# Substitutions in a minibinder against a YecA family protein

The target is a YecA family protein from Gammaproteobacteria.

Target sequence: MSPDHDELADLFLALGALHPPAELDGYAAGFLSAGGRLEKDAWLKHCGELLDCDIPNPDDAVQLFKVYQAALESMTAGDIALDLLLPGDDFGLDQRIASLGQWCQGFLTGFAMAGKTGALAVGEISEDLSEALSDLAAIAQISPDESGDEDGEQDFFSVCEYVRVAAMSVFLECNQKSRQTAVEPPRLH

Starting binder: RRRDRRRRRLRFIKRMFRLLYRYFGPSFSPEIRRRFEYAMDNADSDDFPPEMLEIYAAIRAERRARR

In silico complex, binder last:
């Protein structure tokens, strides 16, 4: 079952997290896309480090683990329409853009973290994927001050669709037989 | 300002379709593949045909139906 954005946003606020639930969802997707896999306890340690907090409440731990499980389920299903844990359309465009940027930042962090664990030979990823990772980095830096006009909504939709396809492309490349190649740290430029 | 956003949107759409072909293309049905390849071969560098979004929607629908 998919995590609930608003419940997680409330949890993140209570934990003192500086970034939205989208960052954690992106982190899970990025880690998985690089071929990384984590058991529940290891995942929770990653959550504590990313959120810069302790997670003593077991109910909170269950909620945080649902993010990992949902990301794994969505990506292994192979659907182009990857679920992104973003604020709904009832939120302002600026909030949705900021969250998408944090999703992309989380993705890049998770991808790099999994690469350090030897899950992937990043130096051998395709030129198209290197470009895609650079695009995610650029999207992470987009200012959320865009207006809610029709052009802004259309741009947001297009960027979201790109992010979905890019993330799934990284997953497909790195989670197939290409993993037989020697692993190197991520190439980040 | 509107021109800059349109150019950025077109760039991402072009890149999205290149990724779709490379990483999802092997699983396209013959009909989808033919439509996709025709559209890509006939796309202007500064002008994507409106049917590209229709092809994307068809790909999503076909993959969802295969679950």
């Amino acid at each position: 079952m998919s995590p609930d954005h608003d419940e997680l946003a409330d949890l993140f606020l209570a934990l003192g997290a500086l970034h939205p639930p989208a960052e954690l969802d992106g982190y899970a997707a990025g880690f998985l896309s690089a071929g990384g896999r984590l058991e529940k306890d290891a995942w929770l340690k990653h959550c504590g480090e990313l959120l810069d907090c302790d997670i003593p409440n077991p109910d909170d731990a269950v909620q945080l683990f649902k993010v990992y499980q949902a990301a794994l389920e969505s990506m292994t299903a192979g659907d182009i329409a990857l679920d992104l844990l973003l604020p709904g359309d009832d939120f302002g465009l600026d909030q949705r853009i900021a969250s998408l940027g944090q999703w992309c930042q989380g993705f890049l962090t998770g991808f790099a973290m999994a690469g350090k664990t030897g899950a992937l030979a990043v130096g051998e990823i395709s030129e198209d994927l290197s470009e895609a990772l650079s695009d995610l980095a650029a999207i992470a830096q987009i200012s959320p001050d865009e207006s809610g006009d029709e052009d802004g909504e259309q741009d947001f939709f297009s960027v979201c669709e790109y992010v979905r396809v890019a993330a799934m492309s990284v997953f497909l490349e790195c989670n197939q037989k290409s993993r037989q190649t020697a692993v190197e740290p991520p190439r980040l430029h | 300002r509107r021109r800059d956003r349109r150019r950025r949107r077109l760039r991402f759409i072009k890149r999205m379709f290149r990724l779709l072909y490379r990483y999802f293309g092997p699983s396209f049905s013959p009909e989808i593949r033919r439509r996709f390849e025709y559209a890509m071969d006939n796309a202007d560098s500064d002008d994507f045909p409106p049917e590209m979004l229709e092809i994307y929607a068809a790909i999503r629908a076909e993959r969802r139906a295969r679950r």

All structures here are modeled, and every effect on binding is a prediction, not a measurement.

## Phe12 to Leu, Phe24 to Trp

In this variant, predicted recognition of the target improves over the starting design. Binder Leu12 still packs against target Asp135 and Tyr162 but gives up Ile139 and Val159. Trp24 keeps the phenylalanine's contacts with target Ile80, Met168 and Leu172, adds Val165, and hydrogen-bonds to the Gly78 backbone. A larger ring with an NH donor plausibly suits this hydrophobic patch, though either substitution could account for the gain. Both carry forward.

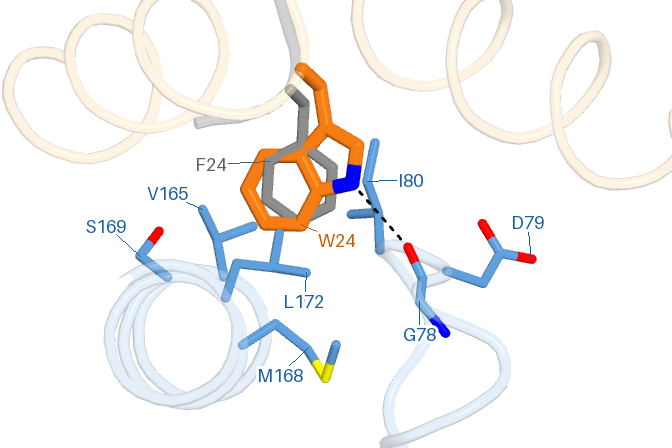
Phe24 to Trp beside target Ile80, Met168 and Leu172, with the old side chain gray, the new one orange and target residues blue. Each close-up shows one of several predicted models, with close polar atoms joined by dashes; only those that persist from model to model count as bonds in the text.

## Arg9 to Asn, Met16 to Arg, Arg18 to Leu

These substitutions appear to impair predicted binding severely, and the model cannot place the variant reliably. Previously, binder Arg9 touched target Asp151, Gln154 and Ser158, Met16 lay against Glu161, Tyr162 and Val165, and Arg18 paired with Glu131. Putting a charge on a partly hydrophobic surface may be costly, but without a dependable structure the cause stays open.

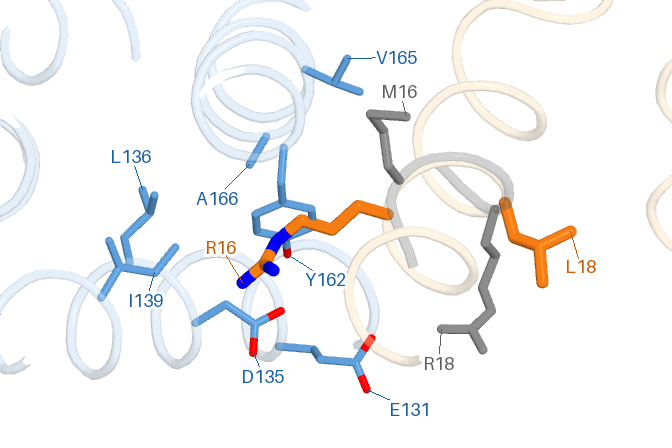
Met16 to Arg and Arg18 to Leu, overlaid on the earlier design's pose near target Glu131, Tyr162 and Val165.

## Arg5 to Tyr, Leu19 to Ala

Against the best design so far, this variant loses heavily on predicted affinity. Binder Arg5 formed a salt bridge with target Asp149, whereas Tyr5 finds no stable partner. Leu19 covered target Tyr162, Val165 and Ala166, while alanine only grazes Val165 and Ser169. Lost charge pairing and lost packing probably both contribute.

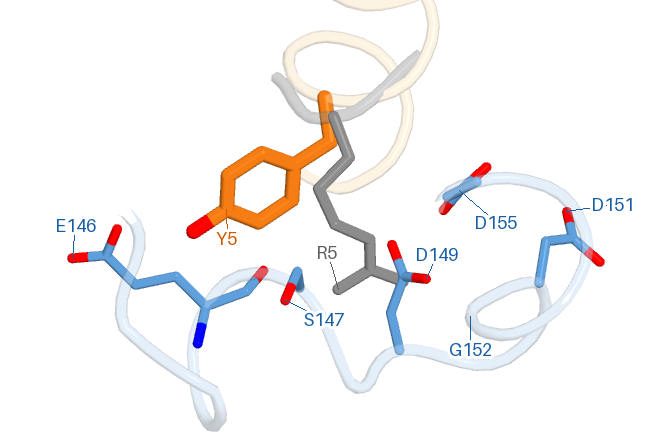
Arg5 to Tyr near target Asp149, Asp151 and Asp155.

## Arg15 to Lys, Leu53 to Trp, Arg63 to Leu

The predicted outcome for target engagement is an improvement. Binder Lys15 preserves the salt bridges to target Glu131 and Asp135. Leu53 had no lasting contact, but Trp53 reaches target Phe157, Ser158 and Glu161. Leu63 trades a salt bridge with target Asp79 for packing against it, and still touches Ile80. The extra surface covered by tryptophan is an attractive explanation, although it is not tested alone. All three substitutions are kept.

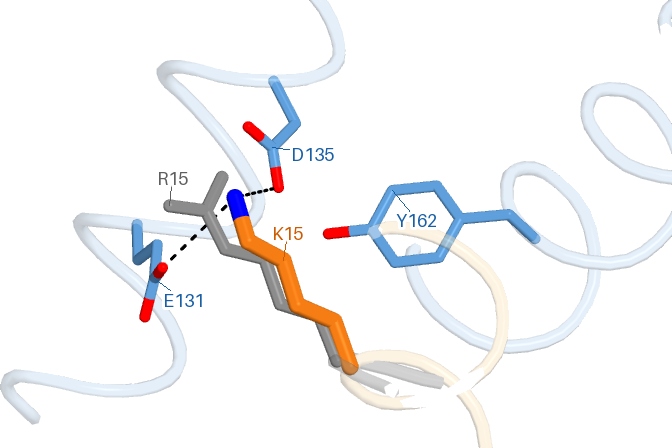
Arg15 to Lys beside target Glu131, Asp135 and Tyr162.

## Lys15 to Tyr, Arg67 to Asp

This variant leads to a large loss of predicted affinity. Binder Tyr15 hydrogen-bonds to target Asp128 but cannot replace lysine's salt bridges to Glu131 and Asp135. Asp67 puts a negative charge beside target Asp79, where arginine formed a salt bridge. Both changes likely spoil the charge match with an acidic surface.

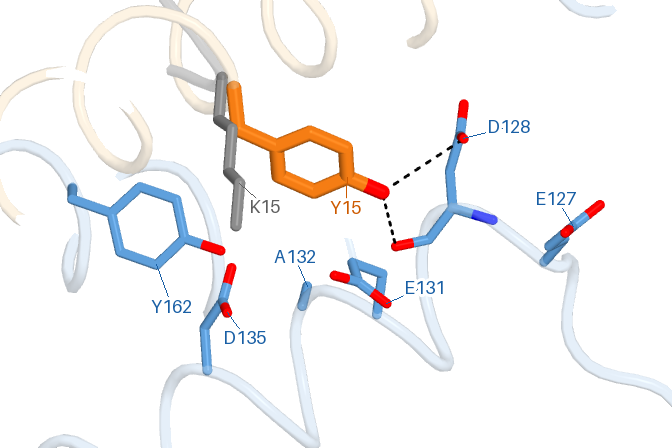
Lys15 to Tyr among target Asp128, Glu131, Asp135 and Tyr162.

## Leu19 to Ala

With this substitution alone, predicted recognition is poorer than in the best design so far. Binder Leu19 rested on target Val165 and Ala166, while alanine hardly reaches the surface. Nearby, binder Tyr23 loses its hydrogen bond to target Ser126. Position 19 seems to need more bulk than a methyl group offers.

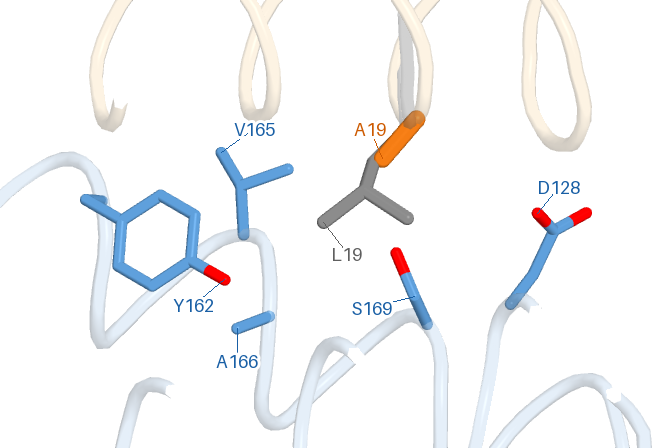
Leu19 to Ala near target Val165, Ala166 and Ser169.

## Lys15 to Arg, Tyr23 to Arg, Trp24 to Leu

In the model, these substitutions appear to weaken binding greatly. Binder Arg15 keeps lysine's salt bridges. Arg23 gains one with target Glu173 but gives up tyrosine's hydrogen bond to Ser126 and its packing against Leu129 and Leu172. Leu24 retains target Leu172 but misses Ile80 and Met168. Removing the neighboring aromatic rings probably costs more than the new charge pair returns.

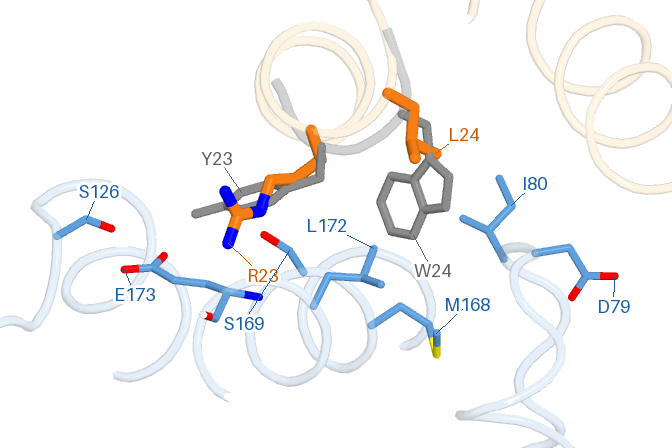
Tyr23 to Arg and Trp24 to Leu near target Ile80, Met168, Leu172 and Glu173.

## Leu12 to Ile, Ile13 to Phe, Trp24 to Phe

This variant loses to the best design so far on computed affinity. Binder Ile12 holds target Tyr162 but not Val159, and Phe13 drops isoleucine's contact with target Ser158. Phe24 touches the same target residues as tryptophan, though with a smaller ring. Thinner packing at any of these positions could be responsible.

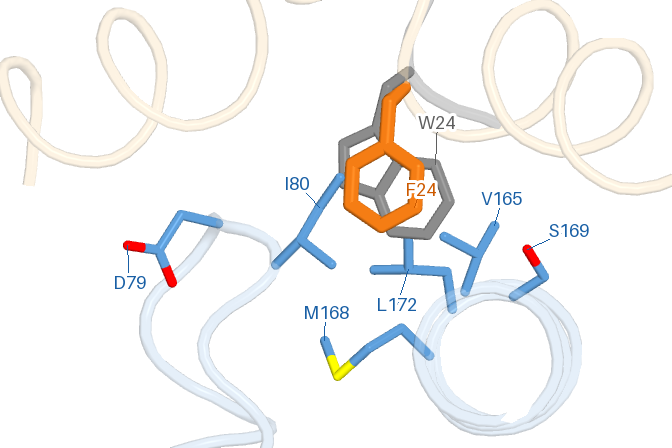
Trp24 to Phe against target Ile80, Met168 and Leu172.

## Arg1 to Tyr, Trp24 to Glu, Leu63 to His

The modeled outcome for engagement is a steep loss. Binder Tyr1 forfeits a salt bridge to target Glu146. Glu24 keeps target Ile80 but leaves Met168 and Leu172, while His63 moves off Ile80 and hydrogen-bonds to the Gly78 backbone. A carboxylate facing a hydrophobic patch on an acidic target is a likely liability.

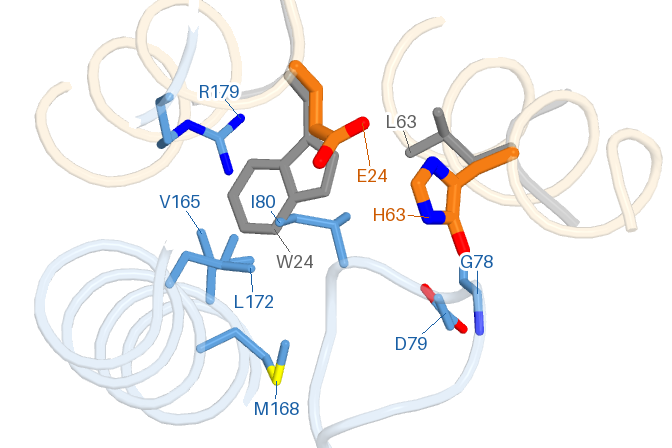
Trp24 to Glu and Leu63 to His near target Gly78, Ile80, Met168 and Leu172.

## Ile13 to Asn, Trp53 to Asn, Arg60 to Asn

This variant brings a sharp drop in predicted affinity. Binder Asn13 only brushes target Ser158, and Asn53 scarcely reaches Phe157, leaving most of tryptophan's footprint bare. Asn60 keeps a hydrogen bond to the target's Ile80 backbone but loses packing there and the salt bridge to Glu161. Short polar side chains seem unable to span these gaps.

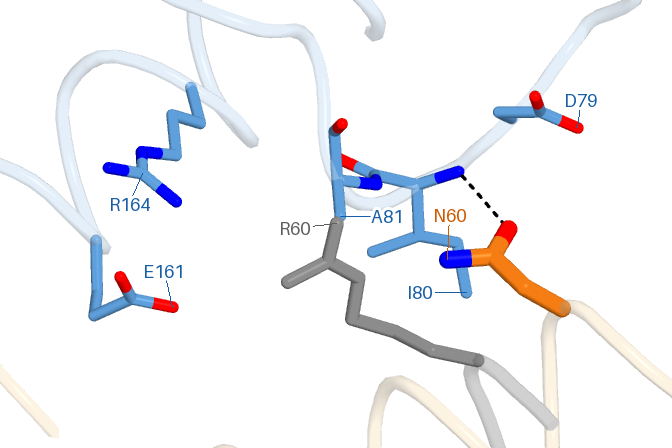
Arg60 to Asn near target Ile80, Glu161 and Arg164.

## Arg6 to Gln, Leu12 to Met, Arg60 to Lys

Predicted recognition here roughly equals that of the best design so far, which stays unchanged. Binder position 6 has no regular partner before or after. Met12 packs against target Val159 and Tyr162 as leucine did. Lys60 loses the backbone hydrogen bond to target Ile80 but retains packing there and the Glu161 salt bridge. Preserving the general chemistry seems sufficient.

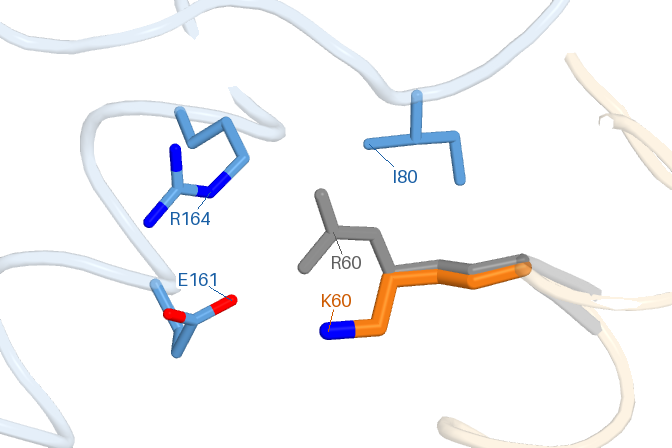
Arg60 to Lys beside target Ile80, Glu161 and Arg164.

## Arg2 to Ser, Leu63 to Arg, Arg67 to Phe

These substitutions appear to impair modeled binding. Binder Ser2 loses the salt bridge to target Asp151, and Phe67 swaps the one to Asp79 for packing against Gly78. Arg63 still touches target Ile80 and hydrogen-bonds to the Gly78 backbone. Binder Arg60 now pairs with target Asp79, apparently too little to offset the missing charges.

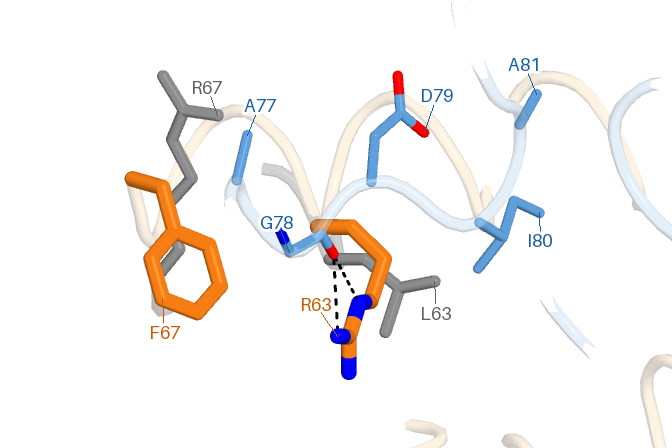
Leu63 to Arg and Arg67 to Phe beside target Gly78, Asp79 and Ile80.

## Pro49 to Ile

Against the best design so far, this variant wins on predicted affinity, and Ile49 carries forward. Neither side chain makes sustained contact with the target, so local contacts do not explain the gain. Elsewhere, binder Arg9 gains a salt bridge to target Asp151, while some packing shifts. Replacing proline may subtly reshape the binder's third helix, but that is conjecture.

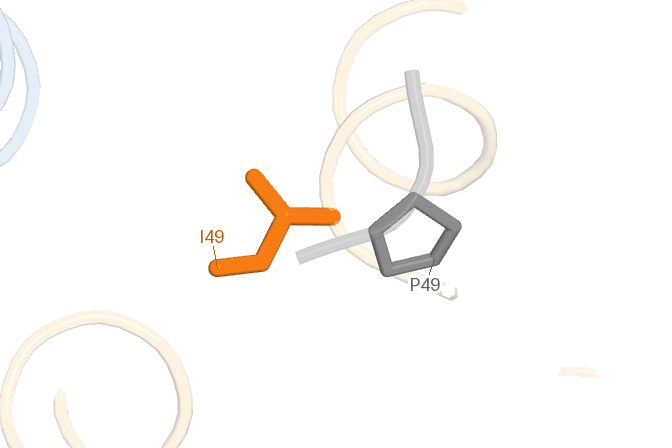
Pro49 to Ile, with no target residue close enough to be drawn.

## Leu19 to Phe

The expected outcome for engagement is essentially no change, so leucine stays. Binder Phe19 retains target Asp128 and Ala166 and exchanges Val165 for Ala132 and Tyr162. Taken with the alanine result, this suggests the site needs hydrophobic bulk but tolerates different shapes.

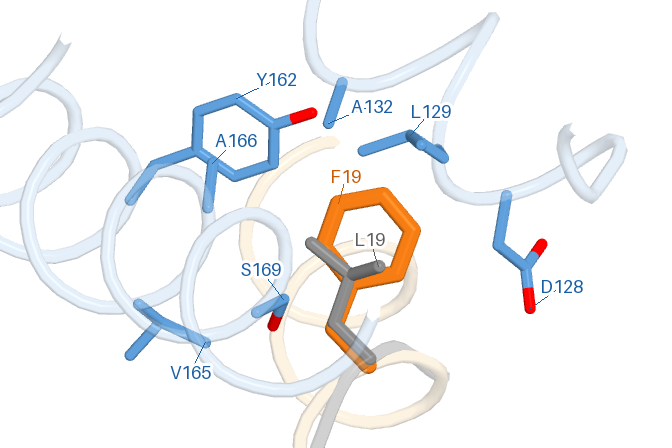
Leu19 to Phe among target Asp128, Ala132, Tyr162 and Ala166.

## Arg6 to His, Tyr56 to Gln, Ile59 to Leu

This variant gives a major loss of predicted affinity. Binder position 6 remains unengaged, and Leu59 makes firmer contact with target Ile80. Gln56 preserves tyrosine's hydrogen bond to target Glu161 but not its packing against Glu161 and Val165. The ring may therefore matter beyond its hydrogen bond.

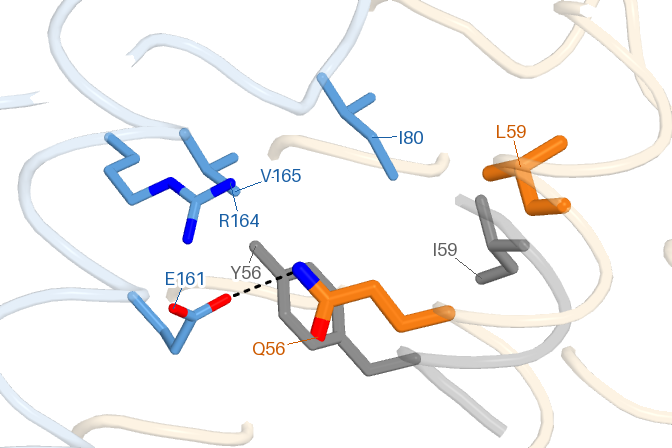
Tyr56 to Gln and Ile59 to Leu near target Ile80, Glu161 and Val165.

## Met16 to Tyr, Trp53 to Tyr, Arg60 to Leu

In this variant, predicted recognition is far poorer than in the best design so far. Binder Tyr16 touches target Glu161, Tyr162 and Val165, as methionine did, though it may fit less easily. Tyr53 merely skims target Phe157. Leu60 still packs against target Ile80 but loses the backbone hydrogen bond and the Glu161 salt bridge. Positions 53 and 60 again change together, so their effects cannot be separated.

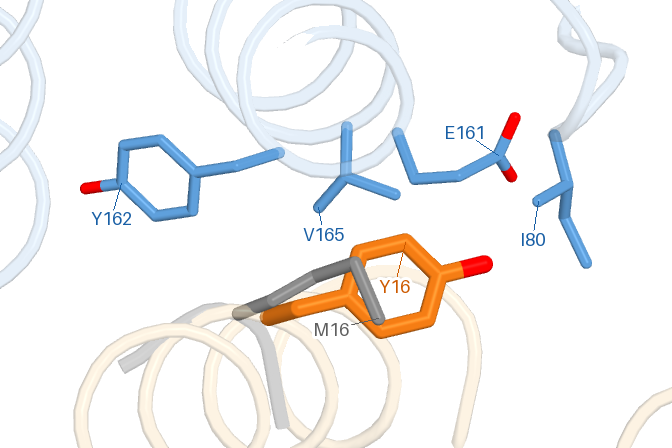
Met16 to Tyr beside target Glu161, Tyr162 and Val165.

## The final design and what the target favors

The best design overall carries Leu12, Lys15, Trp24, Ile49, Trp53 and Leu63. It is predicted to bind far better than the starting design, with a confidently modeled interface.

Final binder: RRRDRRRRRLRLIKKMFRLLYRYWGPSFSPEIRRRFEYAMDNADSDDFIPEMWEIYAAIRAELRARR

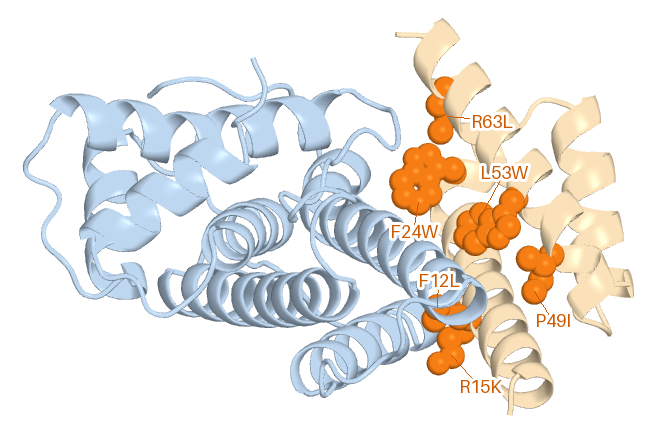
The final complex, with the target pale blue, the binder pale orange and side chains that differ from the start as orange spheres.

The predictions favor a hydrophobic center on the binder. That means leucine or methionine at 12 and methionine at 16 against target Tyr162, leucine or phenylalanine at 19 over Ala166, and Tyr23 and Trp24 across the patch around Ile80, Met168 and Leu172. On the binder's third helix, they favor Trp53 against target Phe157, Tyr56 against Glu161 and Val165, and Leu63 against Ile80. Isoleucine is preferred to proline at 49, away from the interface.

Around this center, the predictions favor positive charge: binder Arg2, Arg5 and Arg9 toward the acidic stretch from target Glu146 to Asp155, Lys15 and Arg18 toward Glu131, arginine or lysine at 60 toward Glu161, and Arg67 toward Asp79.

Most of these preferences rest on combined substitutions, so individual contributions remain uncertain. Overall, the predictions argue against shrinking the central side chains, placing charges on the hydrophobic patches, removing salt-bridging residues, or setting an acidic residue beside the target's own.